# Designing a minibinder for a molybdopterin synthase subunit

The target is the molybdopterin synthase sulfur carrier subunit from Rhodospirillales.

Target sequence: MMKVTVKLIAMDPFAPPGFDGNGVGAFTLADGASLEDLITQLKLPDGIGEAYMTMLNEDAVPIAGRADVPLSDGDEITVFPAIKGGR

Starting binder: SPEERRRLYRRIRRRYPREDRREGLERLRRLLREGELTAEEMEEHILRYGVPPRRMVRVVERYYEGAPLEELFEILDEEDE

This is the structural model for those sequences.
């Protein structure tokens, strides 16, 4: 098992379970889990992972590459939404 | 592992050959003005046009906090470190 930290940006009213008031949560994953596995586990609201960008530590990971990115213990993931101003 | 991660990021860079950020900046400003910037468009501007990922995060964060467009454009125009 490994543990990672996730920070949600601009998602306060819709944060799923497991996040504190600053949008930060810690998650335990099976060894070998990918970034896509983590994103699926988060149960993000209306977005199906395609409405969000992710960073692994300081690097952006494209949506199409998430399944190819293995996570490591102590990784920090930042999740931020698309901009949809008129909706 | 670090080596697996390094190989992955090299593959990503080949998929997104870098271009001049200035060529993308006018389009990004238009998208922000319209209030419609998809995850795919953010991805392109980060990976192809070289907008630093943390800078994009700050833009998105400030956008949803209600910052005026001029502030968002100033963030995008900051010098890289």
């Amino acid at each position: 098992m490994m543990k990672v930290t996730v920070k949600l940006i601009a998602m306060d009213p819709f944060a799923p379970p497991g996040f504190d008031g600053n949008g930060v949560g810690a998650f335990t994953l099976a060894d070998g889990a990918s970034l896509e596995d983590l994103i699926t586990q988060l149960k993000l609201p209306d977005g199906i992972g395609e409405a969000y960008m992710t960073m692994l530590n300081e690097d952006a990971v494209p949506i199409a590459g998430r399944a190819d990115v293995p996570l490591s213990d102590g990784d920090e993931i930042t999740v931020f939404p698309a901009i949809k101003g008129g909706r | 592992s670090p080596e697996e991660r390094r190989r992955l990021y090299r593959r990503i860079r080949r998929r997104y050959p870098r271009e001049d950020r200035r060529e993308g900046l006018e389009r990004l400003r238009r998208l922000l003005r319209e209030g419609e910037l998809t995850a795919e468009e953010m991805e392109e501007h980060i990976l192809r046009y070289g907008v630093p990922p943390r800078r994009m995060v700050r833009v998105v964060e400030r956008y949803y906090e209600g910052a005026p467009l001029e502030e968002l454009f100033e963030i995008l125009d900051e010098e890289d470190e």

Every structure and binding outcome described here comes from computational prediction, and none has been measured.

## Helix 4 and the target's C-terminal stretch

Trial 1 makes the binder mutations E4->R/Y63->V, which leave the predicted interaction essentially undisturbed. E4 only grazes target P70, and arginine finds no lasting partner. On helix 4, valine rests against target I83 as tyrosine does, so a smaller nonpolar side chain may be enough there. The starting binder remains our working design.

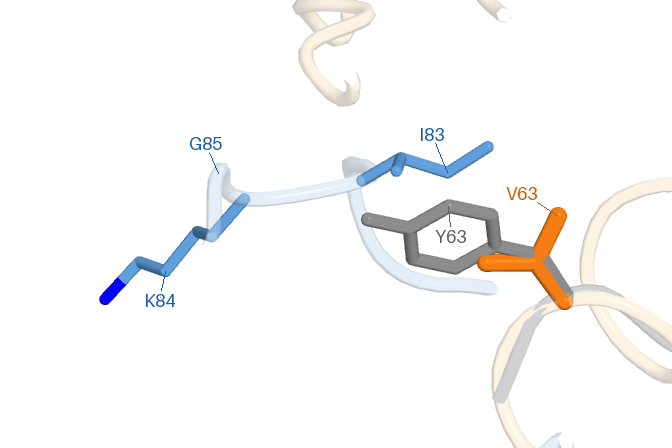
Y63->V beside target I83, K84 and G85, with the old side chain in gray, the new one in orange and target residues in blue. Only one of the repeated predictions is pictured each time, with dashes for its possible hydrogen bonds; some don't hold up in repeat predictions, and the text doesn't count them.

If we introduce R54->K/V60->Q in trial 2, we see far looser predicted binding. Lysine keeps the salt bridge to target E58, but loses arginine's contact with M55 and its hydrogen bond to the N57 backbone. Glutamine bonds to the backbone of target P81, yet brings a polar amide against hydrophobic F80 and I83. Either change could be costly.

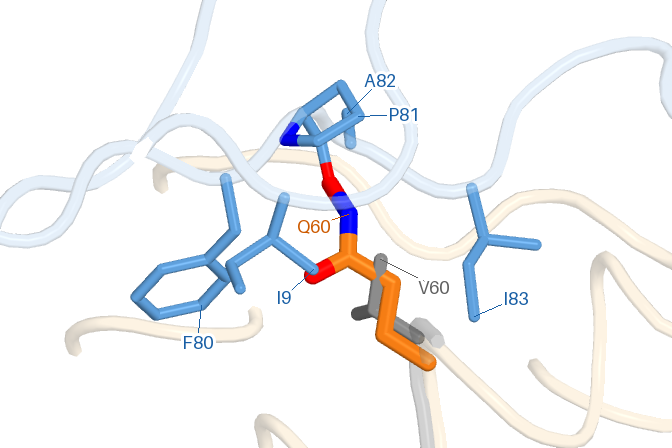
V60->Q among target I9, F80, P81, A82 and I83.

By the model's reckoning, trial 3's L32->P/E61->K variant is a weaker binder than the working design. Lysine lies against target I9 as glutamate does, though with the opposite charge. Proline gives up a faint contact with target I83 and, lacking a backbone NH, may unsettle helix 2. Binder Y64 also slips off I83.

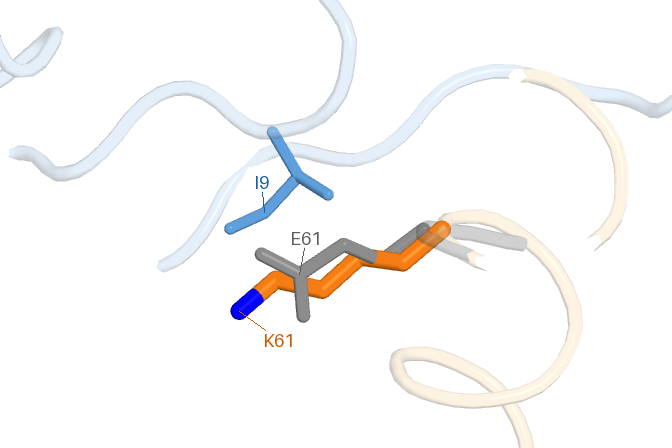
E61->K next to target I9.

Carrying T38->F/Y63->R in trial 4, the binder is severely impaired in predicted binding. Beforehand, T38 brushes target A82 and Y63 covers target I83. The variant cannot be placed reliably, so there are no new contacts to read. A charge may suit I83 less well than tyrosine or valine does, but the bulky phenylalanine could also be responsible.

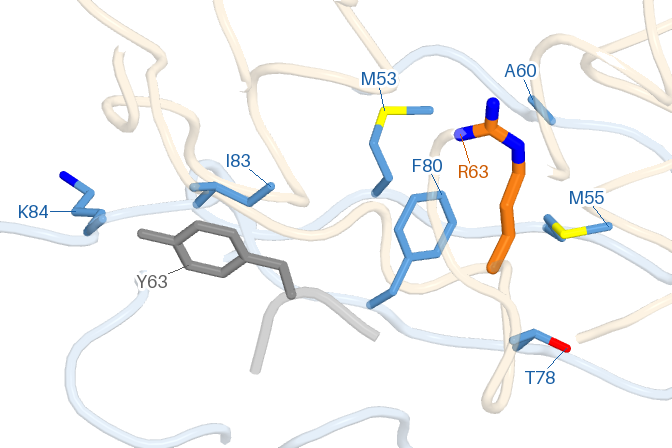
Y63->R laid onto the working design's pose, with target residues including F80, I83 and K84.

## Helix 3 and its neighbors

Trial 5 brings E4->A/A39->Y, and due to this pair the predicted interaction is reinforced. A39 touches only target A51 and Y52. Tyrosine also reaches target M53 and I63 and hydrogen bonds to the I63 backbone, while its own backbone bonds to E50. Binder E43 gives up its bond to I63, and A4 settles against target P70. Fuller coverage of a nonpolar patch may explain the gain, though the mutations are not tested separately. Both enter the working design.

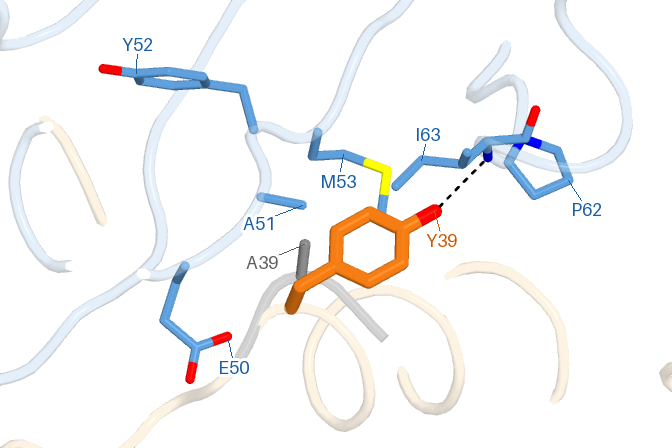
A39->Y with target E50, A51, Y52, M53, P62 and I63.

If we add E34->R/L47->F in trial 6, the model shows tighter binding. Leucine touches target P62, whereas phenylalanine spans both A60 and P62, small nonpolar residues that suit a flat ring. Binder I46 and Y9 also gain contacts with A60. Position 34 goes from skimming target G86 to having no stable partner, which makes the ring the likelier contributor. Both mutations are carried forward.

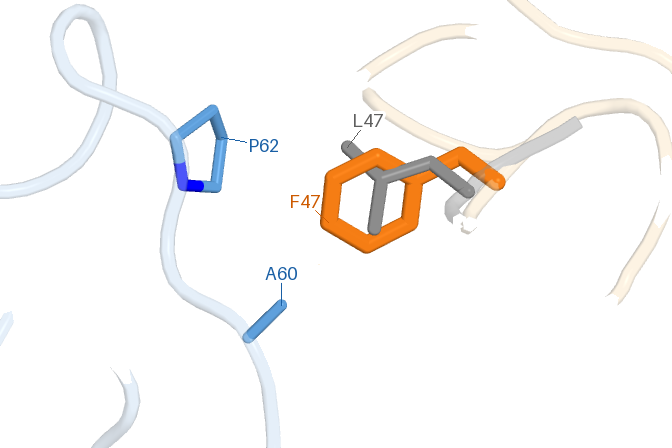
L47->F beside target A60 and P62.

The model rates trial 7's L37->Y/E61->Q variant a much weaker binder than the working design. In the loop before helix 3, tyrosine keeps leucine's backbone hydrogen bond and side-chain contact with target I83, and Q61 still meets target I9. These local contacts do not explain the drop, although binder R54 lets go of target T78, and binder M56 of target F80.

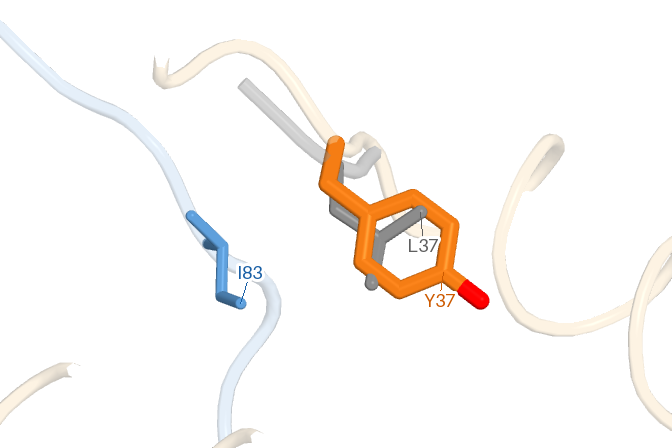
L37->Y next to target I83.

Carrying E19->R/Y39->P in trial 8, the binder is about unchanged in predicted binding, and the working design stays. Position 19 makes no lasting contact either way. Proline trades tyrosine's broad network for contacts with target A51 and A82, while binder E43 recovers its bond to the target I63 backbone. Proline often fits at the start of a helix, which may help offset the missing ring.

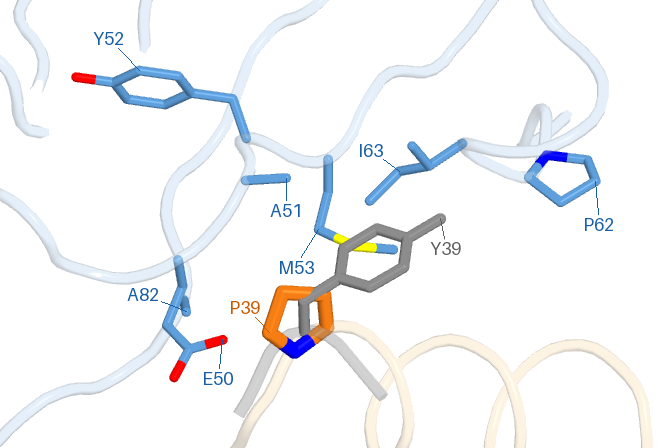
Y39->P with target residues including A51, Y52, M53, I63 and A82.

Due to E43->D/Y63->Q in trial 9, the modelled interaction is badly undermined. Glutamate lies against target P62, but aspartate, one carbon shorter, hardly reaches it. Glutamine still touches target I83, though it offers a more polar surface than tyrosine or valine. Shorter reach and added polarity are both plausible causes.

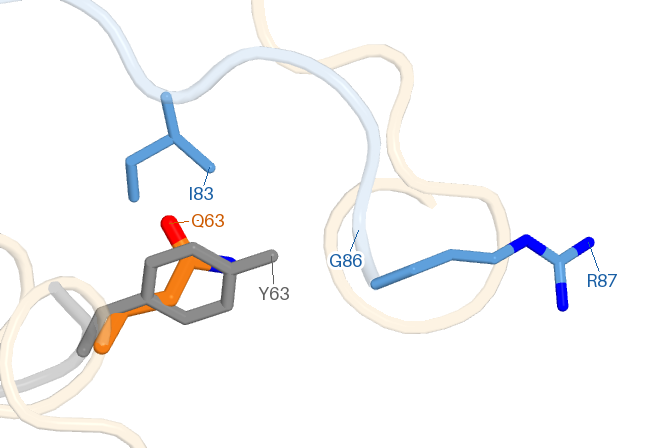
Y63->Q near target I83, G86 and R87.

If we introduce R34->E/Y39->P in trial 10, predicted binding holds roughly steady, and neither mutation is kept. The restored glutamate just brushes target G86. Proline again meets target A51 and A82, and binder E43 again bonds to target I63. This suggests that charge at position 34 matters little, and that position 39 has more than one workable solution.

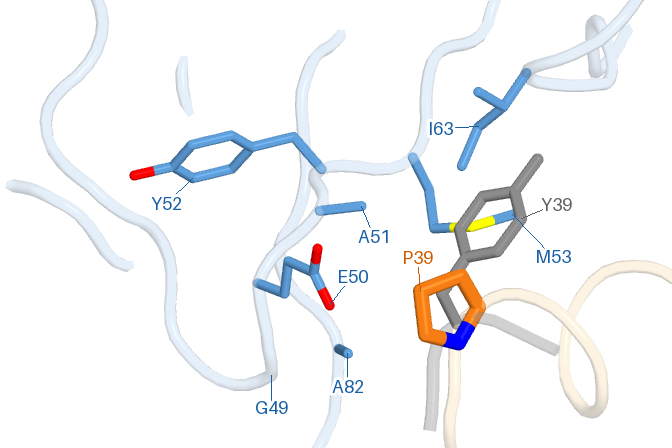
Y39->P with target G49 through M53, I63 and A82.

## The binder's central loop and the surrounding helices

By the model's estimate, trial 11's E36->D/L37->A variant binds far more weakly than the working design. Either acid at position 36 only grazes target I83. Alanine preserves the backbone hydrogen bond to I83 but loses leucine's packing against it, and binder M42 and M56 both leave target F80. The backbone pairing may need a nonpolar side chain to support it.

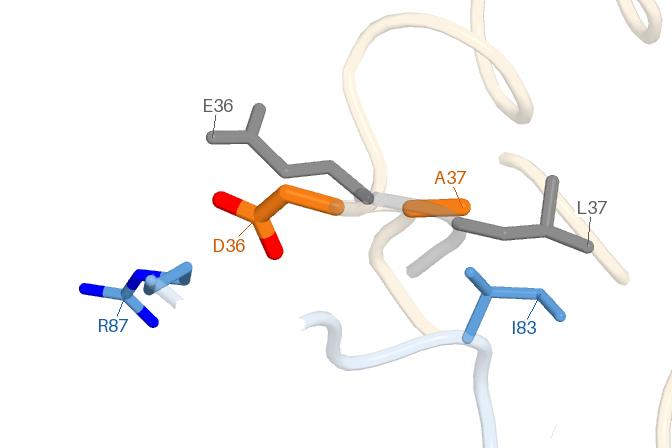
E36->D/L37->A near target I83 and R87.

With Y9->Q/V60->S in trial 12, the binder's predicted binding is impaired. Y9 hydrogen bonds to the backbone of target A60, while glutamine holds on to nothing. Serine gains a bond to the target P81 backbone but gives up valine's packing against F80, P81 and I83. As with glutamine at position 60, a hydrogen bond seems a poor exchange for a hydrophobic fit, though losing Y9 may matter too.

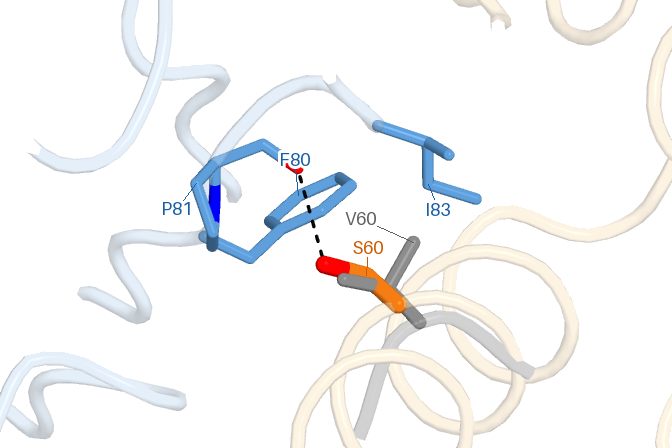
V60->S beside target F80, P81 and I83.

Trial 13 makes I12->E/F47->Y, and the computed interaction is undermined as a result. Glutamate still touches target P62, but puts a charge against its nonpolar ring. Tyrosine bonds to the backbone of target A60 in place of phenylalanine's packing against A60 and P62. Both mutations add polarity to a patch that appears to prefer hydrocarbon.

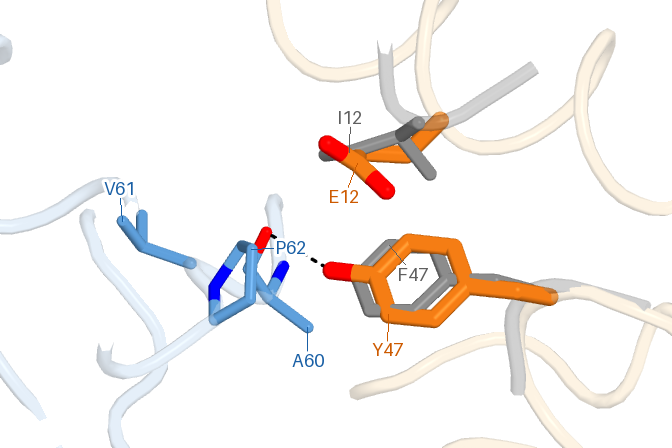
I12->E/F47->Y around target A60, V61 and P62.

If we try L37->I/E40->P in trial 14, we see looser binding in the model. Isoleucine retains both kinds of contact that leucine makes with target I83, and proline removes a negative charge close to target E50, which ought to help. The direct contacts therefore leave the result unexplained. Elsewhere, binder I46 loses target A60 and binder V60 loses target F80, perhaps reflecting a shifted fit.

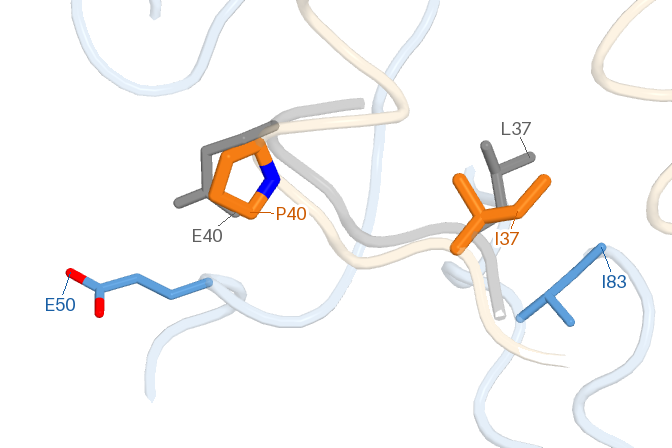
L37->I/E40->P with target E50 and I83.

The model judges trial 15's E36->Y/P53->F variant a far weaker binder than the working design. Position 36 stays on the fringe of the interface. Phenylalanine keeps proline's contacts with target M55 and A60 and adds T54 and F80, but binder G35 loses its backbone bond to target G85. The larger ring may wedge the surfaces apart, or helix 4 may need its proline.

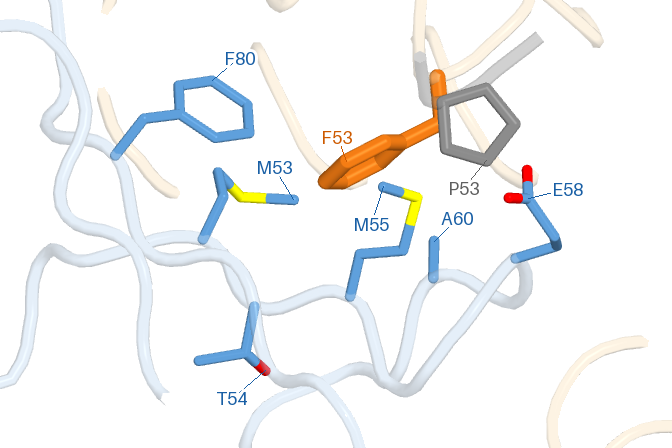
P53->F among target M53, T54, M55, E58, A60 and F80.

Carrying G35->P/E36->D in trial 16, the binder is greatly impaired in computed binding. Proline retains the backbone bond to target G85 and also presses against that residue, while position 36 remains marginal. These contacts offer no clear cause. Glycine can adopt backbone angles forbidden to proline, so strain in the loop is one possibility.

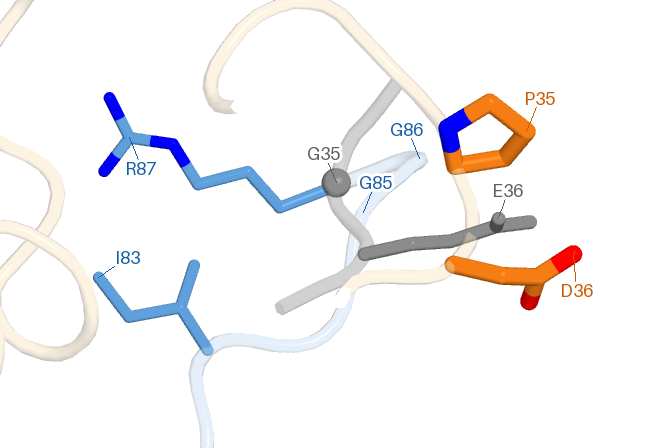
G35->P/E36->D alongside target I83, G85, G86 and R87.

## Helix 1 and the far end of helix 4

Due to R5->V/L8->V in trial 17, the predicted interaction is reinforced. R5 forms a salt bridge with target D59, whereas valine sits against both D59 and V69. V8 keeps leucine's contact with target G65 and adds P62. Exposed salt bridges often contribute little because water competes for the charges, so compact nonpolar packing may be worth more here. Both valines join the working design.

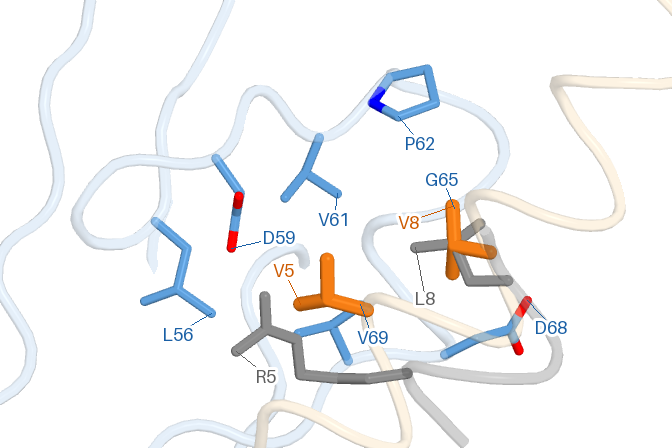
R5->V/L8->V with target residues including D59, P62, G65 and V69.

If we introduce E43->F/Y64->F in trial 18, we see much looser predicted binding. F43 keeps glutamate's contact with target P62 but loses M53. F64 still lies against target A10, P81 and I83, yet without the hydroxyl it cannot bond to the A82 backbone. That lost bond could matter, as could extra bulk on helix 3, where binder T38 and Y39 both lose contacts with target E50.

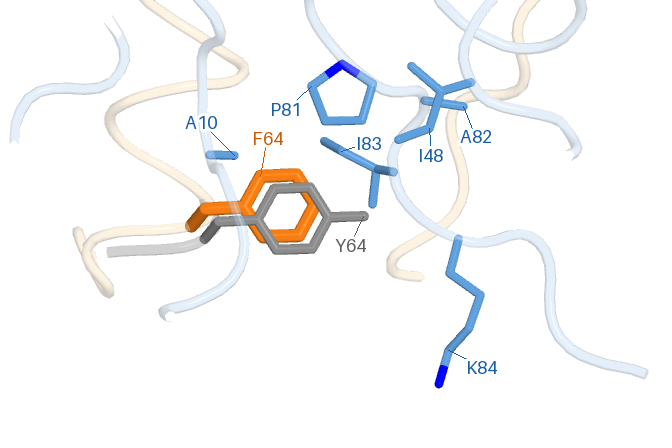
Y64->F with target residues including A10, P81, A82 and I83.

By the model's reckoning, trial 19's V5->W/Y63->R variant binds far more weakly than the working design. V5 had been resting on target D59 and V69, and Y63 on target I83 and R87, but the variant has no trustworthy placement to compare. Both trials containing R63 end this way, which casts suspicion on it, although each also introduces a large aromatic residue.

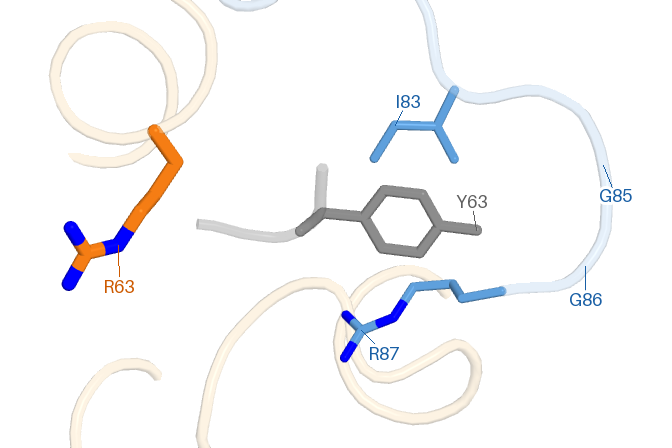
Y63->R laid onto the working design's pose, near target I83, G85, G86 and R87.

## The whole interface

The best design is the one from trial 17, which is predicted to bind far better than the start and has a confidently modelled interface. It carries E4->A/R5->V/L8->V/E34->R/A39->Y/L47->F.

Final binder: SPEAVRRVYRRIRRRYPREDRREGLERLRRLLRRGELTYEEMEEHIFRYGVPPRRMVRVVERYYEGAPLEELFEILDEEDE

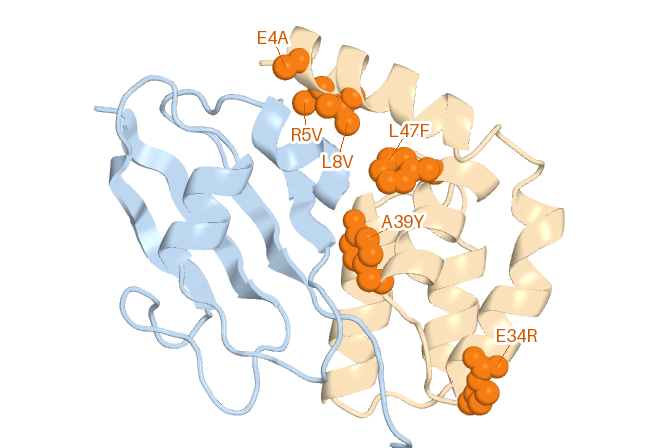
The final complex, with the target in pale blue, the binder in pale orange and side chains that differ from the start as orange spheres.

Because the mutations come in pairs, preferences at single positions are inferences. Around target A60, P62 and V69, the predictions favor fitted nonpolar side chains: valines at binder positions 5 and 8, isoleucine at 12 and phenylalanine at 47. Nearby, they favor keeping binder Y9 and E43, with tyrosine or proline at 39.

Along target F80 to G85, the predictions favor a binder loop that pairs backbone to backbone through G35 and L37, supported by hydrophobic M42 and V60. Binder position 63 accepts tyrosine or valine, and Y64 supplies both packing and a hydrogen bond. At the other end of helix 4, P53 and R54 cover target M55, with the arginine also bridging to target E58.

The predictions argue against strongly polar replacements at binder positions 12, 60 and 63, a hydroxyl at 47, any tested substitute for L37, proline at 32 or 35, and a bulky ring at 53. On this target, they favor preserving hydrophobic packing over trading it for a new hydrogen bond.